Substitutions in a nanobody against a BrnT family toxin

The target is a BrnT family toxin from Acidobacteriota: MFDWDRSNLRKIRAHRIKREEVEQALFNDPIPVYEQDVEGERRYVYYGETYAGRLLAVIVTERGDNIRVVTAYDLDAGQRRDYFERRAQGE

The starting nanobody, numbered sequentially along its chain: QVQLVESGGGLVQVGGSLRLSCVVSGSISSFFIMGWYRQAPGKRREMVADILGSSATRYAGSVKGRFTISRDNAKKTSYLQMNNVKPEDTGVYYCRLLSDGEYWGQGTQVTVSS

In silico complex, binder last:
Amino acid sequence: MFDWDRSNLRKIRAHRIKREEVEQALFNDPIPVYEQDVEGERRYVYYGETYAGRLLAVIVTERGDNIRVVTAYDLDAGQRRDYFERRAQGE
Amino acid sequence: QVQLVESGGGLVQVGGSLRLSCVVSGSISSFFIMGWYRQAPGKRREMVADILGSSATRYAGSVKGRFTISRDNAKKTSYLQMNNVKPEDTGVYYCRLLSDGEYWGQGTQVTVSS
Repeated sequence: MFDWDRSNLRKIRAHRIKREEVEQALFNDPIPVYEQDVEGERRYVYYGETYAGRLLAVIVTERGDNIRVVTAYDLDAGQRRDYFERRAQGE
Repeated sequence: QVQLVESGGGLVQVGGSLRLSCVVSGSISSFFIMGWYRQAPGKRREMVADILGSSATRYAGSVKGRFTISRDNAKKTSYLQMNNVKPEDTGVYYCRLLSDGEYWGQGTQVTVSS
């Protein structure tokens, strides 16, 4: 189950992203890009593609047994090139 | 280095149950996506179930309500509980891990008999 609440929904809404798009990107064969520590919290960054072809960066963390989406945003030109290059290499 | 080993496959009667396991060995990142895929003879490999973290799950429509994916992160193990199996569930079941790369197991055969 994804851990959605008013706070993280607001963050993705600021980028005009629906929670369904984030979930699609995470389950549609996403590419793990990197891990980072932010204020003592381990975060995981994925690039993913919605069913409509929208390319997103999705930042998640674990919260107990749940996945929490921290934020998501559209890939910029360099990130899109990175995504397609990794896809061409077979993930 | 990273290896996935499936187990628990075999012969099961229609309507019966079977539990598949997949153990990951080797060094991986602390956050990873695990899944189960299957392939029947002459068909493409298809997604059965995915799990992100410990509780975010997705299922193929044909298995929803009958199969359950779970994982034990401490043991780096994924489970696929197969209930009320049907003849169309017959195939080779593959474990998939998506972490710092994509990894597949060798597959375990599930055969549903009437």

All structures and binding effects here are computed predictions rather than measurements.

Do S55R and L98M together increase binding, decrease it or leave it unchanged? Prediction: they decrease it. In the starting design, our reference, CDR2's S55 hydrogen-bonds to the backbone of target M1 and D65, while CDR3's L98 rests on target P30 and P32. The variant has no reliable pose, and either substitution could be responsible.

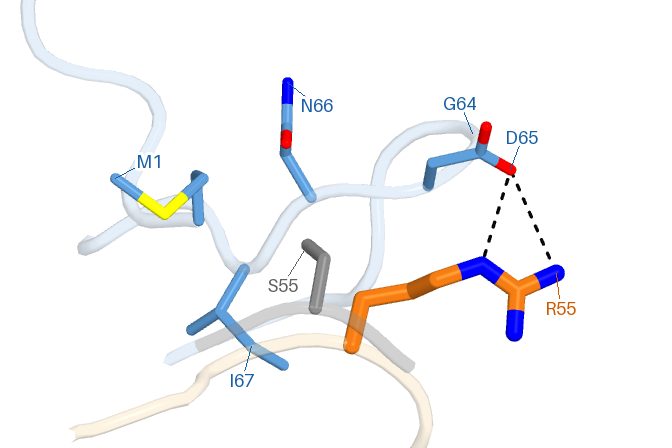
S55R near target M1 and D65, with the old side chain gray, the new one orange and target residues blue. In every panel, a dashed line is a polar contact in that particular model; the text goes by what most predictions agree on, which may be fewer bonds.

Would one expect a variant with S29E, S55R and A56W to bind less well than the reference? Prediction: yes, weaker binding is expected. Binder S29, in CDR1, hydrogen-bonds to target E35, where a glutamate could be repelled. Binder A56 nestles against target M1, F2 and I67, possibly too snugly for tryptophan. Both explanations are tentative, since the variant cannot be placed confidently.

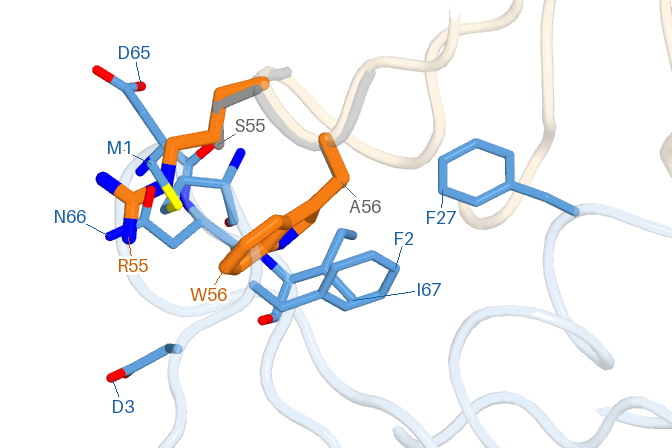
A56W and S55R, overlaid on the reference pose, near target M1, F2 and D65.

Does D100G weaken or strengthen the association? Prediction: it weakens it. D100, in CDR3, only grazes target P32, so its contacts do not explain why the pose becomes uncertain. Glycine may make the loop more flexible.

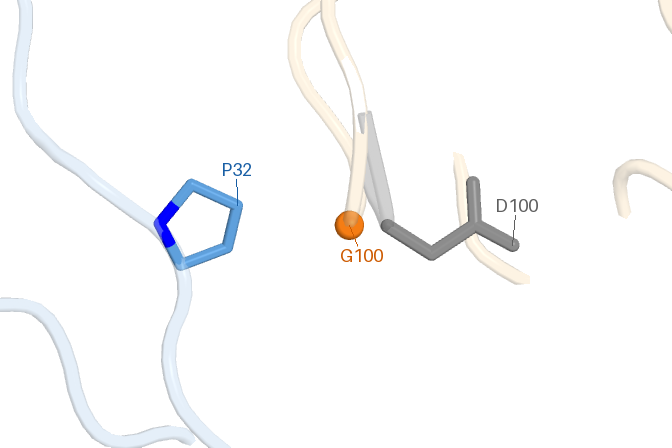
D100G, overlaid on the reference pose, near target P32.

True or false: would S55D favor binding? Prediction: false, it would disfavor binding. With this substitution alone, the model no longer settles on a pose. Serine's small, neutral side chain may suit the backbone of target M1 and D65 better than an aspartate, which also brings negative charge near D65.

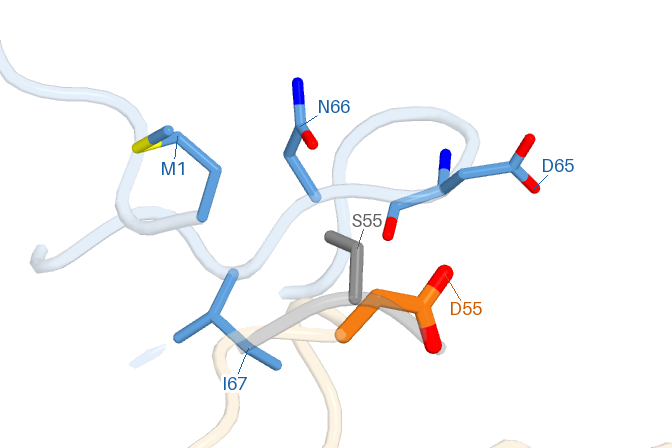
S55D, overlaid on the reference pose, near target M1 and D65.

Is the pairing of S29V and D100Y positive, negative or null for affinity? Prediction: negative, most likely. Valine cannot make serine's hydrogen bond to target E35, and tyrosine adds bulk where the binder just brushes target P32. No dependable pose emerges to show which matters.

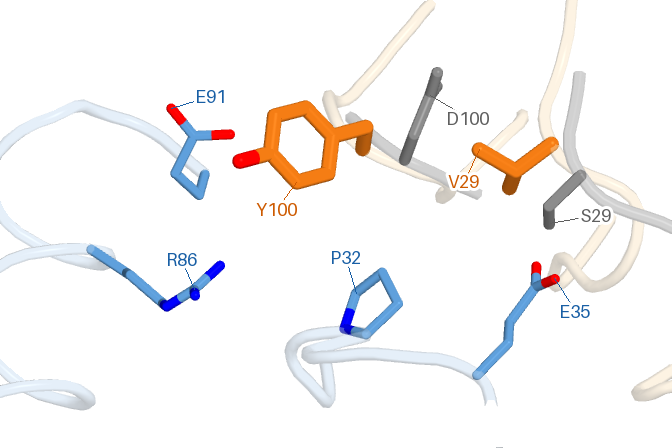
D100Y and S29V with target P32, E35, R86 and E91.

What do S30M, I33R and G101R do to the interaction? Prediction: they loosen it. In CDR1, S30 hydrogen-bonds to target Y44 and I33 lies against target P30, while CDR3's G101 has no consistent partner. Removing a hydroxyl or putting charge on a nonpolar contact could each hurt, but the variant's placement is unresolved.

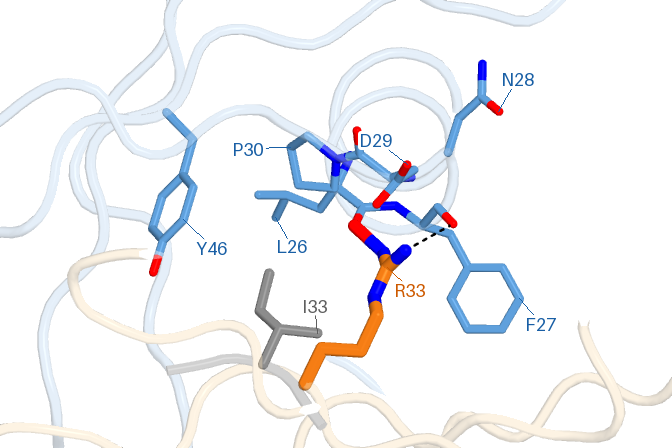
I33R near target F27, D29, P30 and Y46.

With S55Q and R58M, is binding increased, decreased or unchanged? Prediction: decreased. Besides enlarging position 55, this variant replaces a CDR2 arginine that lies against target F27 and hydrogen-bonds to its backbone. Methionine could keep the packing but not that bond, though there is no trustworthy pose to check.

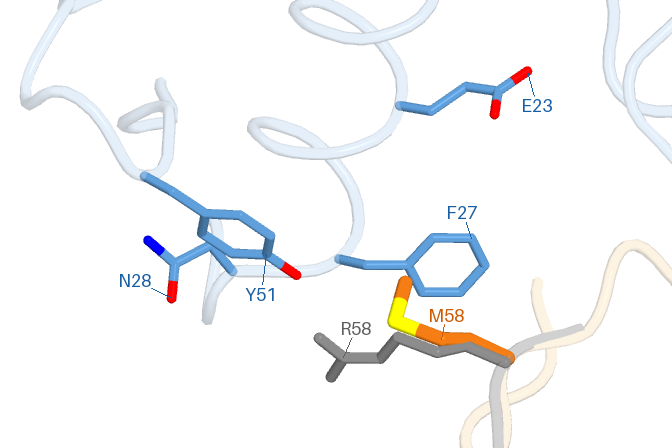
R58M, overlaid on the reference pose, near target F27 and Y51.

Should G53R with E102Q bind less well than the reference? Prediction: yes, it should bind more weakly. CDR3's E102 sits close to the like charges of target D29 and E91, which glutamine should relieve. But CDR2's G53 skims target E62 and I67, and may leave little room for arginine. The resulting pose is too uncertain to separate these effects.

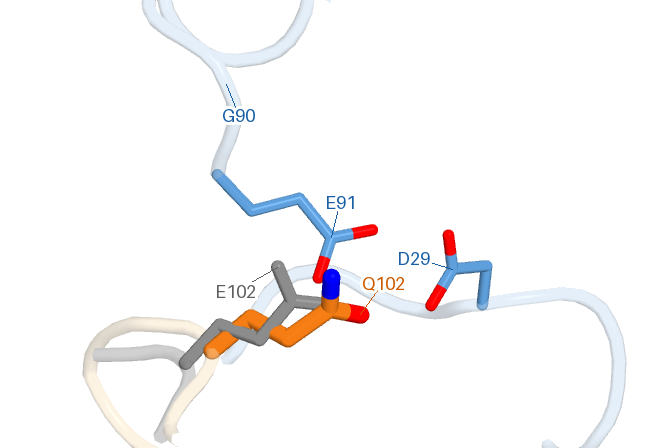
E102Q, overlaid on the reference pose, near target D29 and E91.

Do R96P and E102F weaken or strengthen the association? Prediction: they weaken it. Phenylalanine removes the acid at binder position 102, but proline gives up R96's salt bridges to target D29 and E91 and may distort the base of CDR3. Again no clear pose forms, and the starting design remains the reference.

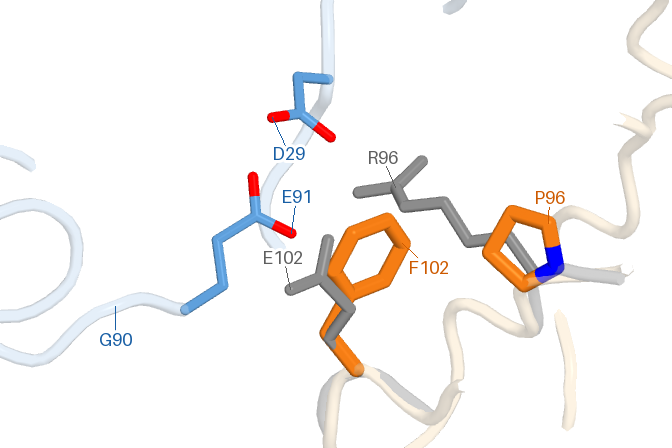
E102F and R96P, overlaid on the reference pose, near target D29 and E91.

True or false: relative to the reference, would D50T favor binding? Prediction: true. Both residues at this CDR2 position pack against F27 on a target helix, and neutral threonine, with its methyl group, plausibly suits an aromatic neighbor better than aspartate. Binder Y37 gains a hydrogen bond to target D29, although S55 loses its backbone pairing with target M1 and R58 its bond to the backbone of target F27. This variant becomes the reference.

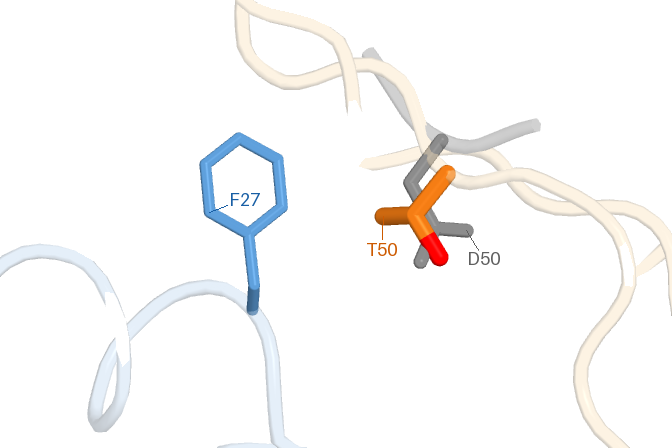
D50T beside target F27.

How do T50E, L98I and S99R rate for affinity: positive, negative or null? Prediction: strongly negative, most likely. Glutamate returns an acid to the spot beside target F27. Isoleucine reshapes a side chain that fits against target P30, P32 and Y46, and arginine replaces a serine that hardly reaches target P32. The returning charge is a reasonable suspect, but no credible pose confirms it.

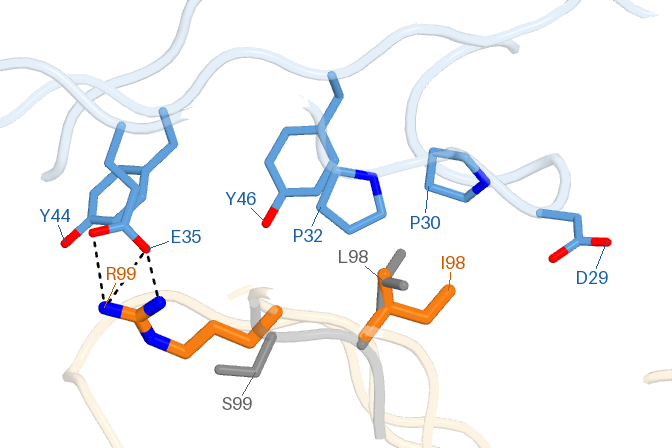
L98I and S99R near target P30, P32, E35 and Y46.

What happens to the interaction with F31W, S54K and E102L? Prediction: it loosens. In CDR1, tryptophan keeps phenylalanine's contacts with target Y44, Y46, V60, E62 and I67 and adds a hydrogen bond to Y46. Lysine in CDR2 turns a glancing contact with target D65 into a salt bridge, and leucine, like the glutamate before it, only skims target G90. These apparent gains leave the outcome unexplained.

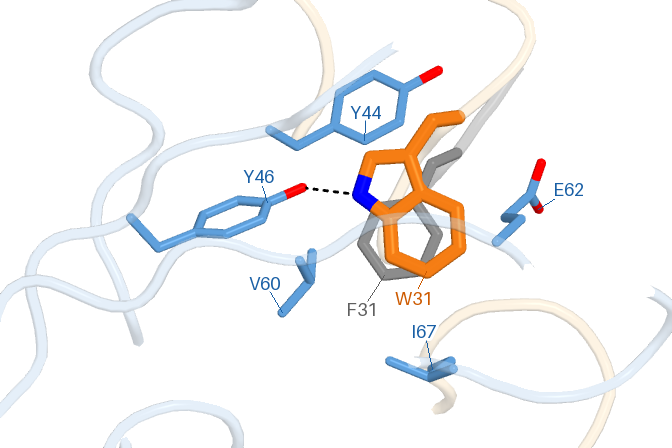
F31W among target Y44, Y46, V60, E62 and I67.

Do T50F, S54L and S99I increase binding, decrease it or leave it unchanged? Prediction: they decrease it. Phenylalanine still meets target F27, leucine now leans on target D65, and isoleucine lightly touches target P32 and E35. However, the pose shifts, and binder F31 loses its hold on target Y46, V60 and E62. The added bulk may push the nanobody out of register.

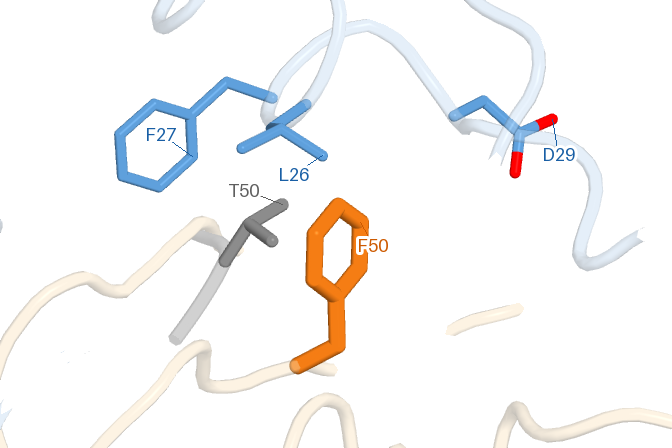
T50F near target L26, F27 and D29.

Would one anticipate weaker binding from F32L, R58N and E102R? Prediction: no, much better binding is anticipated. Where E102 only grazed target G90, arginine packs against target I31, P32 and E91 and hydrogen-bonds to the backbone of R86 and E91. Its reach and hydrogen-bond donors seem to suit this site despite the like charge of target R87.

In CDR1, F32 had no lasting contact, whereas leucine meets target Y44, Y46, E62 and I67. Binder F31 cedes the tyrosines, and S30 trades its hydrogen bond with Y44 for packing. N58 stays against target F27 but lacks arginine's bond to target Y51. No substitution can be credited alone, and all three enter the reference.

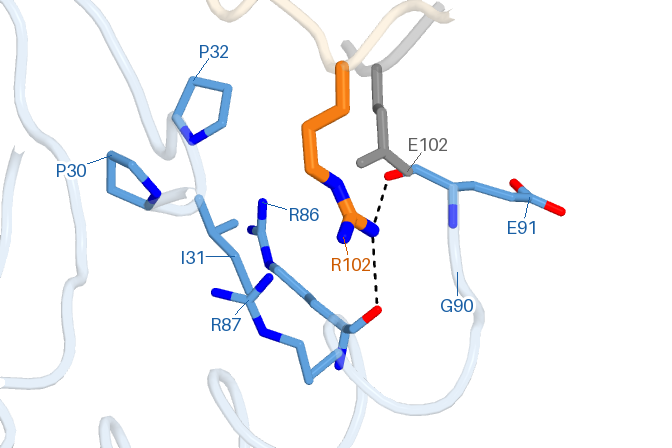
E102R with target I31, P32, R86, R87 and E91.

Do S54R and A56V weaken or strengthen the association? Prediction: they strengthen it. Arginine exchanges serine's backbone hydrogen bonds with target D65 for a salt bridge, and binder S55 picks up a bond to D65's backbone. Valine extends alanine's packing on target M1 and F2 to F27 and I67, suggesting that a modest increase in size fills this hydrophobic patch. Lysine made the same salt bridge in a losing variant, so that bridge is no guarantee. Both substitutions are carried forward.

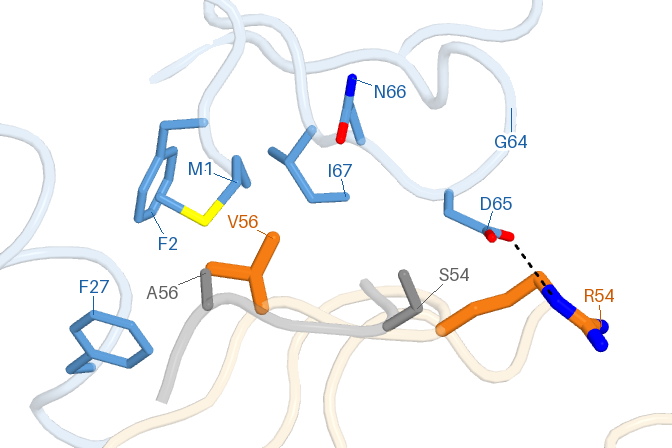
A56V and S54R with target M1, F2, F27, D65 and I67.

True or false: would S30W with L32V favor binding? Prediction: false, the pair would disfavor it. Binder S30 lay against target Y44, while tryptophan instead packs on and hydrogen-bonds to target E62. The shorter valine loses leucine's contacts with target Y44, Y46 and E62. Together they may cover these target strands less well, and the reference stands.

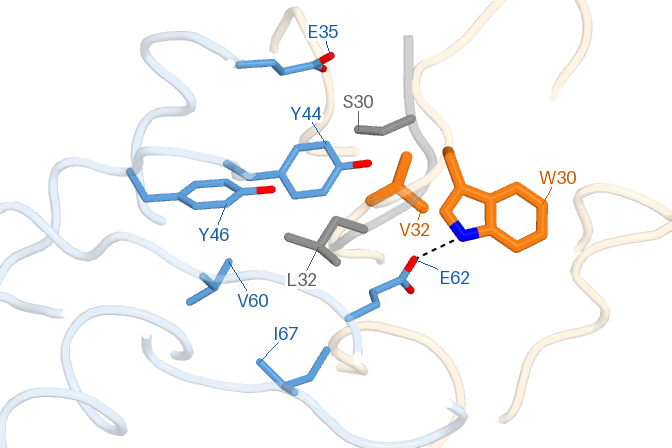
S30W and L32V near target Y44, Y46 and E62.

Are L32F and D100G together positive, negative or null for affinity? Prediction: positive, most likely. The restored phenylalanine only brushes target Y46, giving up leucine's packing, and glycine comes lightly against target P32 and E35, where aspartate had no stable contact. Binder S30 gains a hydrogen bond to target E62 and L98 gains packing on target P32, while T50 leaves target F27. D100G hurt on its own in the starting design, so its effect may depend on the surrounding sequence. Both substitutions are kept.

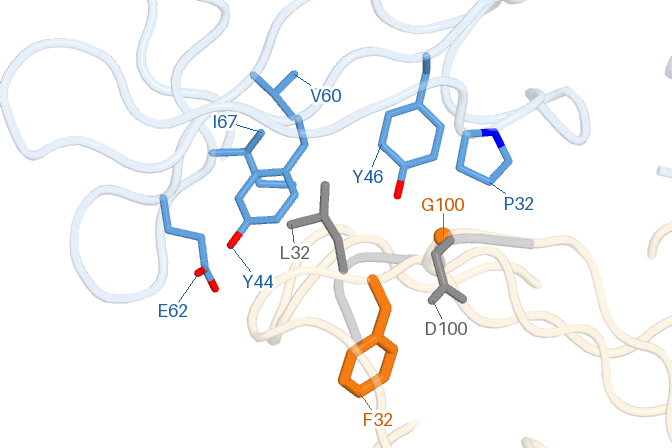
L32F and D100G with target P32, Y44, Y46 and E62.

That variant is the best overall, with a confidently modelled interface and far better predicted binding than the start. It carries D50T, S54R, A56V, R58N, D100G and E102R: QVQLVESGGGLVQVGGSLRLSCVVSGSISSFFIMGWYRQAPGKRREMVATILGRSVTNYAGSVKGRFTISRDNAKKTSYLQMNNVKPEDTGVYYCRLLSGGRYWGQGTQVTVSS

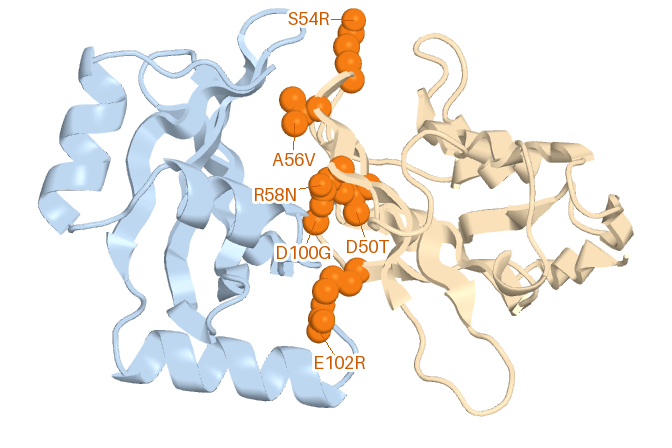
The final complex, with the target pale blue, the binder pale orange and side chains that differ from the start as orange spheres.

The predictions favor a binder that covers the target's nonpolar surfaces with well-fitted side chains. Binder F31 supplies an aromatic ring for target Y44, Y46, V60, E62 and I67. Aliphatic L52 and V56 cover the patch around target F2, F27 and I67, with N58 also against F27, and I33 and L98 meet the stretch around target P30.

Around that core, the favored design uses serines at 29, 30 and 55 to hydrogen-bond with target E35, E62 and the D65 backbone. It places arginines at 54, 96 and 102, facing target D65, D29 and E91 respectively, and a small, neutral threonine at 50.

The predictions argue against aspartate at binder positions 50 and 55, the clearest lessons because each was tested alone. Bulky residues at 30, 50 and 55, tryptophan at 31 or 56, and proline at 96 also look unpromising, though they appeared only in losing combinations. Added contacts did not reliably improve predicted binding, so each substitution is best judged in the design that will carry it.